Redesigning a Nanobody Against Acetolactate Synthase

The target is an acetolactate synthase sequence from Xanthocytophaga, possibly a single domain of the protein. Its binding site spans a helix, neighboring strands and the adjoining loops. The binder is a nanobody of 126 residues.

Target sequence: METQHTFSLIYARKPGILIRVALVLERRGYTIESMNTSPYDSNPDFWEMMLTTEGDPAKLEQVTRQLAKLIDVFAVQVLREVYC

Starting nanobody: QVQLVESGGGLVQAGGSLRLSCAASGRTGSIKLMGWFRQAPGKEREIVGAIDSLDGDTYYADSVRGRVTISRDYAQNTVYLQMNSLKPEDTAVYYCAASPYYSKHLPYIRNFIDYWGQGTQVTVSS

Residues are numbered sequentially along each chain, without an antibody numbering scheme. The target's helix presents Glu61, Thr64, Arg65, Ala68 and Lys69, its strands Ser8, Ile10 and Phe74 through Gln77, and its loops Tyr40, Asn43, Phe46, Ile71 and Val73. The starting nanobody meets the helix with Leu54 and Asp55 of CDR2, while CDR3 residues from Pro100 to Phe112 spread across the site.

Every complex here is a computed model, and every binding outcome is a prediction rather than a measurement. All replacements are in the nanobody, and each variant is built on and compared with the current lead, the best design so far.

Variant 1. With Y102L and N111H in CDR3, predicted affinity increases over the starting design. Leu102 keeps the tyrosine's packing on target Thr64 and its main-chain hydrogen bond to Val76, and adds contact with Ala68. His111 rests on target Phe46, as the asparagine did. A branched aliphatic side chain plausibly fits the helix face better, although neither replacement is tested alone. Both are carried forward in the current lead.

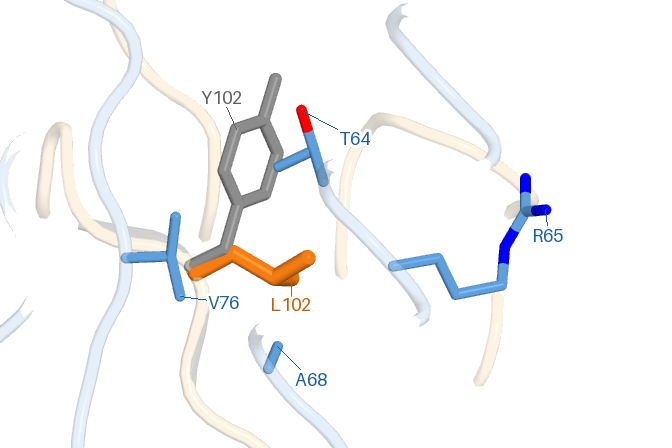
Y102L beside target Thr64, Arg65, Ala68 and Val76, with the old side chain gray, the new one orange and target residues blue. Throughout, dashed lines are the polar contacts of just the one model drawn; only those that persist from model to model count as bonds in the text.

Variant 2. P100T and Y101M together make computed binding go down. Thr100 exchanges proline's packing on target Gln77 for a hydrogen bond. Met101 still reaches target Ile10, Ala75 and Gln77, but loses the tyrosine's contact with Val76 and hydrogen bond to Ser8. A flexible chain may cover this strand surface less well than a flat ring. The current lead stands.

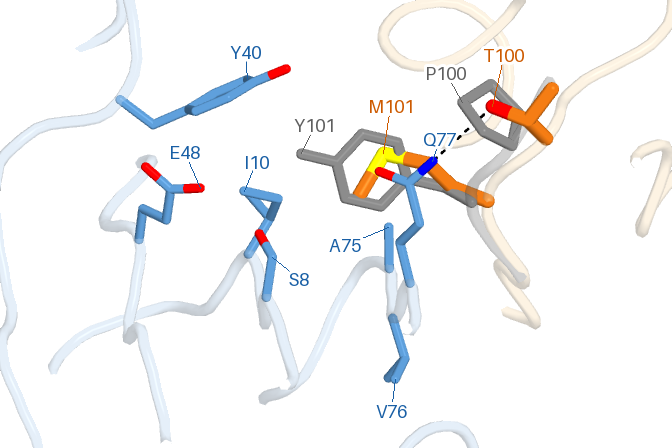
Y101M and P100T with target Ser8, Ile10, Ala75, Val76 and Gln77.

Variant 3. The combination of P100L, K104S and F112Y is computed to be unfavorable. Leu100 preserves packing on target Gln77, and Ser104 hydrogen-bonds to the backbone of Ala68 where lysine packed against that residue. Tyr112 retains target Ile10, Phe74 and Ala75 but gives up Tyr40 and Phe46, suggesting that its hydroxyl fits poorly in this aromatic cluster. Binder His105 also loses target Leu70 and Ile71. None of the replacements is kept.

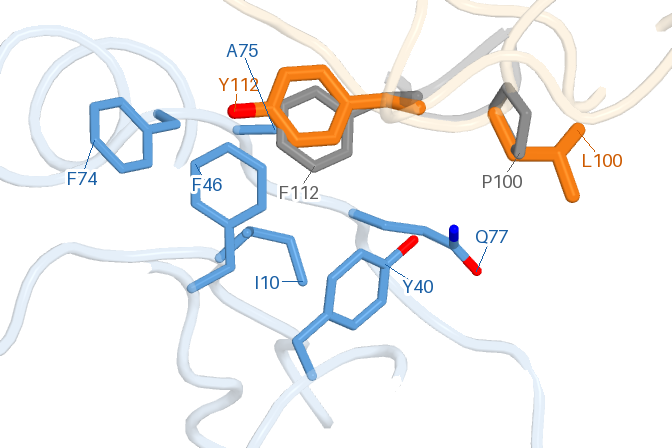
F112Y and P100L with target Ile10, Tyr40, Phe46, Phe74, Ala75 and Gln77.

Variant 4. When L102H, K104W and F112M are introduced, predicted affinity decreases sharply. His102 loses leucine's contact with target Ala68, while Trp104 hydrogen-bonds to that residue's backbone and packs on Lys69. Met112 holds only target Ile10 and Ala75, leaving Tyr40, Phe46 and Phe74. The lost aromatic packing is a likely contributor, though the three effects cannot be separated. The current lead is retained.

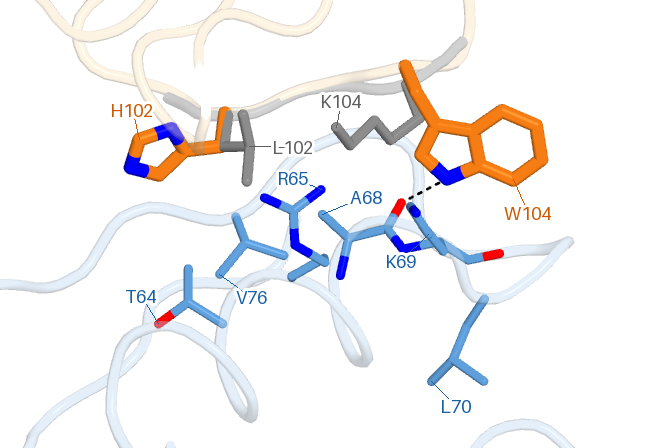
L102H and K104W with target Thr64, Arg65, Ala68, Lys69 and Val76.

Variant 5. K104R with Y108N leaves computed binding essentially unchanged. Where lysine packed on target Ala68, Arg104 merely grazes it, along with Arg65, Lys69 and Phe74. Asn108 keeps target Phe46 but loses Phe74, and binder Leu102 and His105 also shed contacts. The contacts do not explain why these losses cost so little. The variant is not adopted.

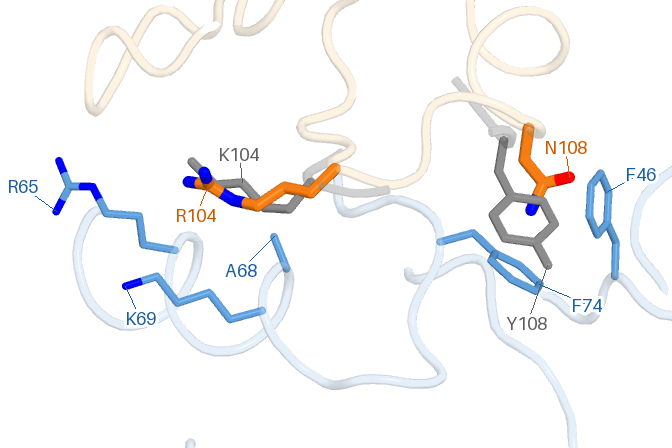
K104R and Y108N with target Phe46, Arg65, Ala68, Lys69 and Phe74.

Variant 6. Pairing L54I in CDR2 with Y101H decreases predicted affinity. Ile54 stays on target Thr64 but no longer reaches Glu61. His101 packs on target Ala75 and Gln77 and hydrogen-bonds to the latter, yet loses Ser8, Ile10 and Val76. The smaller, more polar ring appears to be a poor substitute on this largely nonpolar patch. Both replacements are dropped.

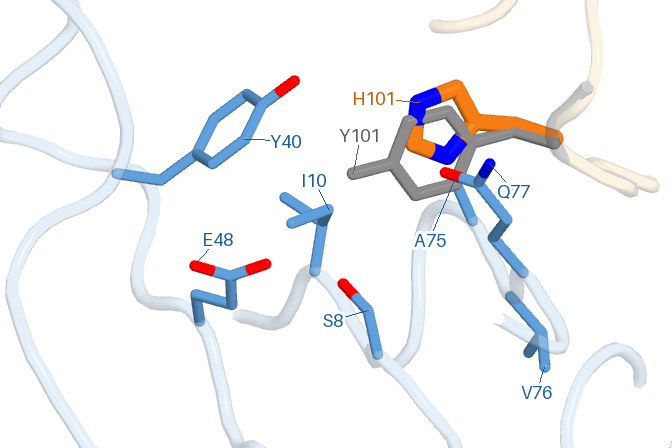
Y101H with target Ser8, Ile10, Ala75, Val76 and Gln77.

Variant 7. For L54Y, Y101L and H105I, computed binding goes down steeply. The model cannot place this nanobody reliably, so there are no new contacts to interpret. In the current lead, Leu54 lies on the target helix, Tyr101 covers the strands, and His105 hydrogen-bonds to the backbone of target Leu70 and Val73 while packing on Ile71 and Phe74. Disturbing all three regions at once may be too much. The current lead stays.

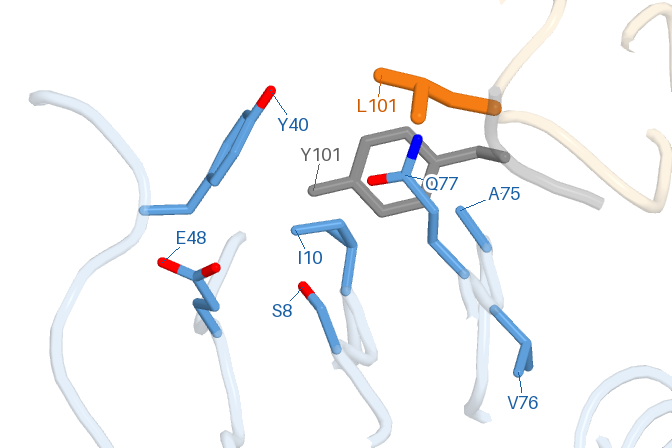
Y101L with target Ser8, Ile10, Ala75, Val76 and Gln77.

Variant 8. P100N and the reversion H111N are computed to be about neutral. Asn100 packs on target Gln77 as proline did, Asn111 takes over the contact with Phe46, and binder Lys104 gains target Lys69. Both positions seem tolerant of these exchanges, which hints that Leu102 matters more than His111 in variant 1. The current lead keeps Pro100 and His111.

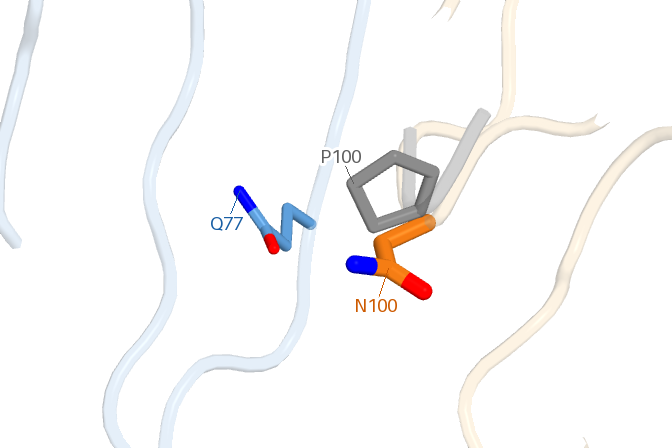
P100N beside target Gln77.

Variant 9. Combining Y101H with H105D makes computed binding go down. His101 again hydrogen-bonds to target Gln77 at the expense of Ser8, Ile10 and Val76. Asp105 only brushes target Phe74 and loses the histidine's hold on Leu70, Ile71 and Val73. A short carboxylate cannot donate hydrogen bonds to backbone carbonyls, which may explain its poor fit along this loop. Neither replacement is carried forward.

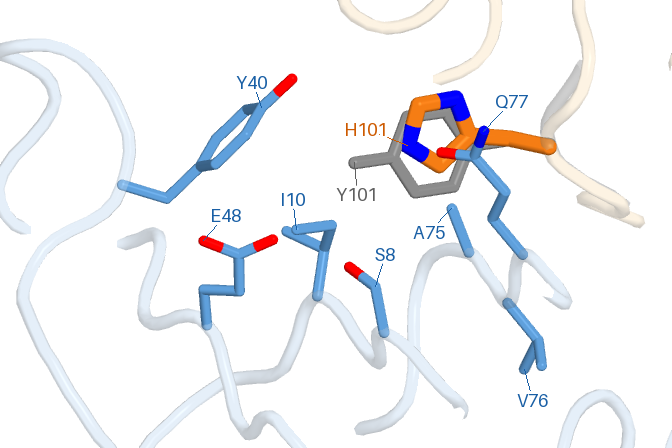
Y101H near target Ser8, Ile10 and Ala75 through Gln77.

Variant 10. With Y101N and Y108V, predicted affinity decreases. Val108 maintains the tyrosine's packing on target Phe46 and Phe74, whereas Asn101 keeps only Ala75 and Gln77, losing Ser8, Ile10 and Val76. Binder His105 also loses its hydrogen bond to target Leu70. The pattern points to position 101, where a small amide probably covers too little surface. The current lead is unchanged.

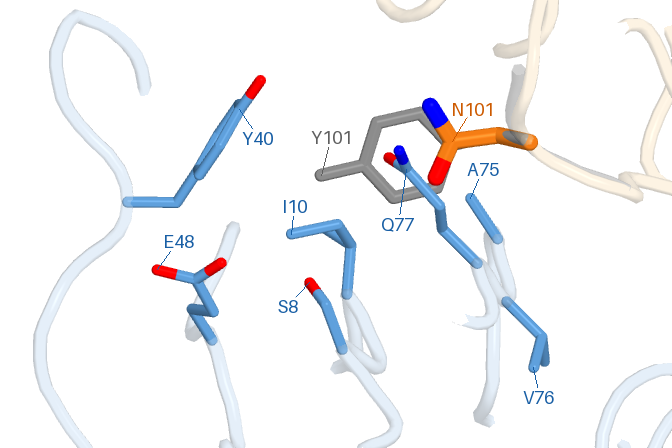
Y101N with target Ser8, Ile10, Ala75, Val76 and Gln77.

Variant 11. The set K32L, P100N and K104H is computed to be favorable. In CDR1, Leu32 lightly touches target Thr64, Val76 and Val78, where lysine had no stable contact. Asn100 stays on target Gln77, and His104 extends the packing on Ala68 to Lys69. Removing two positive charges may suit a helix bearing Arg65 and Lys69. The gain comes even though binder Leu102 loses target Thr64 and His105 loses Leu70 and Ile71. This variant becomes the current lead.

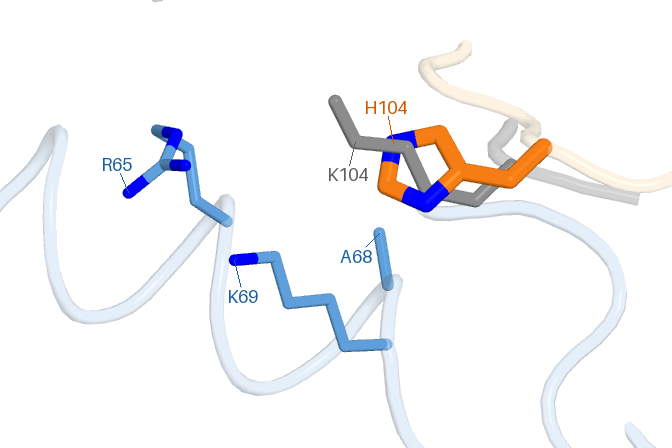
K104H with target Arg65, Ala68 and Lys69.

Variant 12. After L54R and D55E, computed binding goes down. Arg54 forms a salt bridge with target Glu61 but abandons leucine's packing on Thr64 and Arg65. Glu55 preserves the aspartate's salt bridge to target Arg65, yet brings its negative charge close to Glu61. An exposed ion pair apparently fails to repay the lost packing and added repulsion. The current lead keeps Leu54 and Asp55.

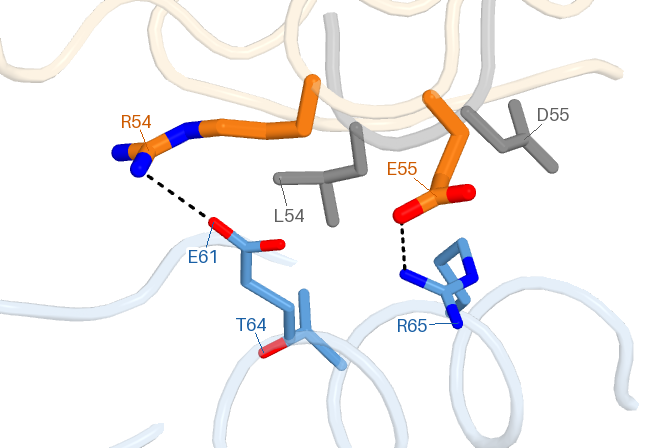
L54R and D55E with target Glu61, Thr64 and Arg65.

Variant 13. S103H together with H105N produces a large decrease in predicted affinity. No dependable binding pose emerges. In the current lead, Ser103 hydrogen-bonds to the backbone of target Phe74 and packs on Ala75, while His105 hydrogen-bonds to the backbone of Val73 and packs on Phe74. Histidine may be too bulky at 103, or asparagine too short at 105. The variant is set aside.

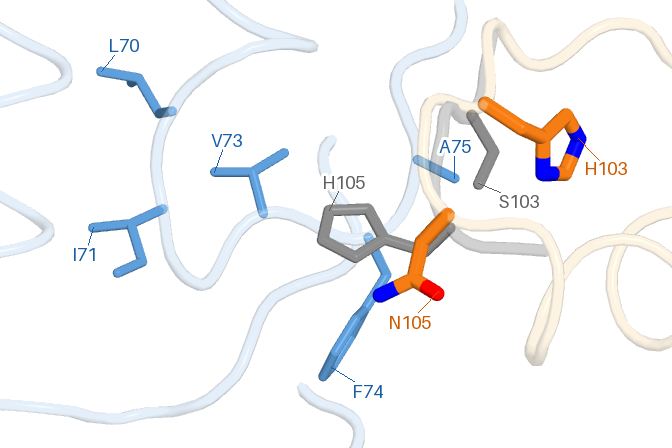
S103H and H105N with target Leu70, Ile71, Val73, Phe74 and Ala75.

Variant 14. The reversion L32K, made with H104N, is computed to be unfavorable. Lys32 loses leucine's light contacts with the target, and Asn104 scarcely reaches Ala68 where histidine packed on Ala68 and Lys69. Binder Leu54 loses target Thr64, although Leu102 regains it and Tyr101 recovers its hydrogen bond to Ser8. Since Asn100 is still present, the result suggests that Leu32, His104 or both underlie the gain in variant 11. Both remain in the current lead.

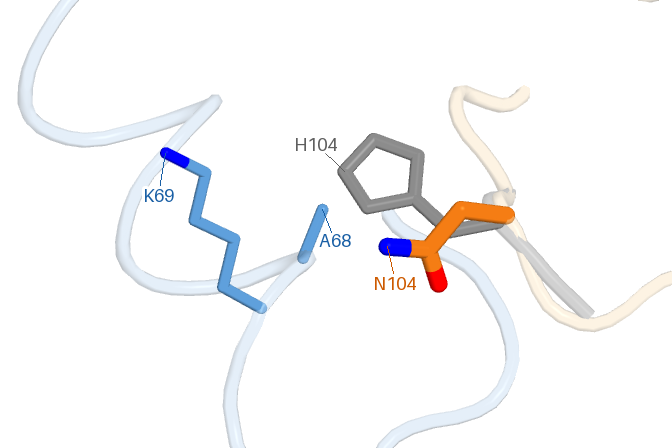
H104N with target Ala68 and Lys69.

Variant 15. With S53L and Y101F, computed binding goes up. Neither serine nor leucine at CDR2 position 53 makes lasting contact with the target. Phe101 keeps the packing on target Ile10, Ala75, Val76 and Gln77, giving up the hydrogen bond that tyrosine makes to Gln77 in the current lead. The ring thus seems to matter more than the hydroxyl, though the contacts do not explain the gain and Leu53 could act indirectly. Both replacements pass into the current lead.

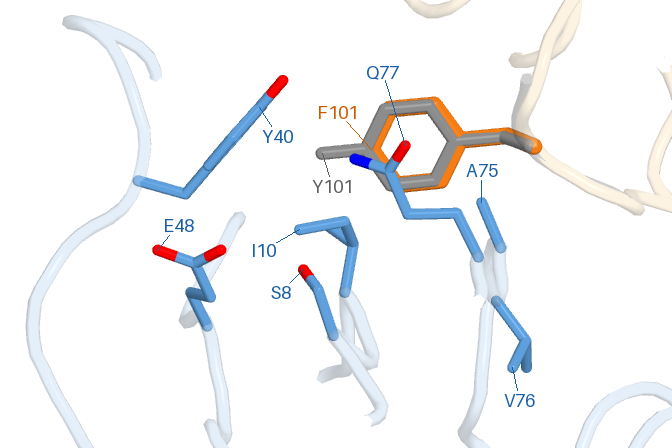
Y101F with target Ser8, Ile10, Ala75, Val76 and Gln77.

Variant 16. D57E and S103V have no clear effect on predicted affinity. Glu57 just reaches target Lys69, whereas aspartate had no regular partner. Val103 still packs on target Ala75 but lacks serine's hydrogen bond to the Phe74 backbone, and binder His105 slips off Phe74. That hydrogen bond appears dispensable here, so compact size may count for more at 103. The current lead is kept.

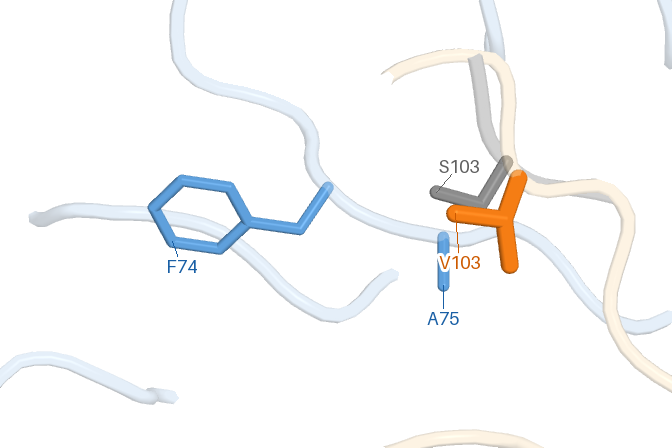
S103V with target Phe74 and Ala75.

Variant 17. L32I and L54F are computed to be strongly unfavorable. Ile32 grazes only target Thr64, where leucine also brushed Val76 and Gln77. Phe54 holds target Glu61 and Thr64 but loses Arg65. These modest contact changes do not account for so large a drop, although both positions may be sensitive to side-chain shape. Neither replacement is kept.

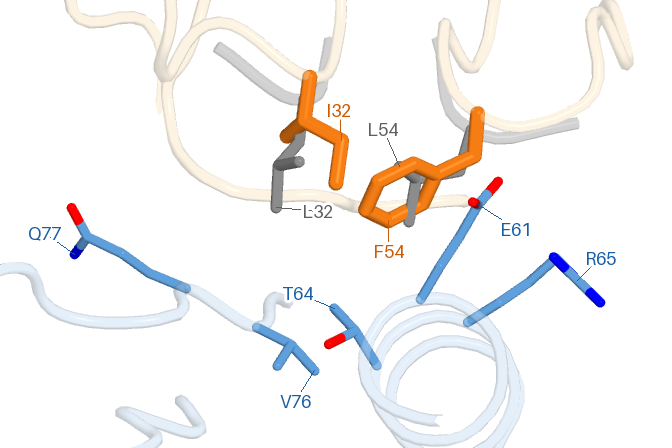
L54F and L32I with target Glu61, Thr64, Arg65, Val76 and Gln77.

The best design overall is variant 15, which carries K32L, S53L, P100N, Y101F, Y102L, K104H and N111H. Its predicted affinity is far higher than that of the starting nanobody, and its interface is modeled with confidence.

Final nanobody: QVQLVESGGGLVQAGGSLRLSCAASGRTGSILLMGWFRQAPGKEREIVGAIDLLDGDTYYADSVRGRVTISRDYAQNTVYLQMNSLKPEDTAVYYCAASNFLSHHLPYIRHFIDYWGQGTQVTVSS

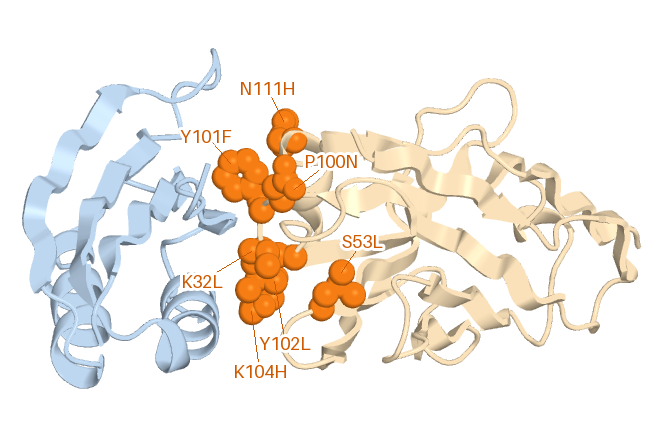
The whole final complex, with the target pale blue, the nanobody pale orange and side chains that differ from the start as orange spheres.

The predictions favor a largely nonpolar interface carried by CDR3, although every inference rests on replacements made in groups. Binder position 101 is best served by a six-membered aromatic ring over target Ile10, Ala75, Val76 and Gln77, and 112 by phenylalanine against Ile10, Phe46, Phe74 and Ala75. Leucine suits 102, packing on the target helix while its main chain pairs with Val76. A compact residue at 103 and histidine at 105 follow the target backbone around Val73 and Phe74, and histidine at 104 rests on Ala68. Binder positions 108 and 111, both on target Phe46, appear more forgiving, as does 100.

Outside CDR3, the models favor leucine at 54 against target Glu61, Thr64 and Arg65, aspartate at 55 beside Arg65, and leucine at 32 on the rim. They disfavor variants with aliphatic or small polar residues at 101, bulk at 103, or substitutes for Leu54, His105 or Phe112. On this target, a new hydrogen bond or salt bridge is generally not predicted to make up for lost packing.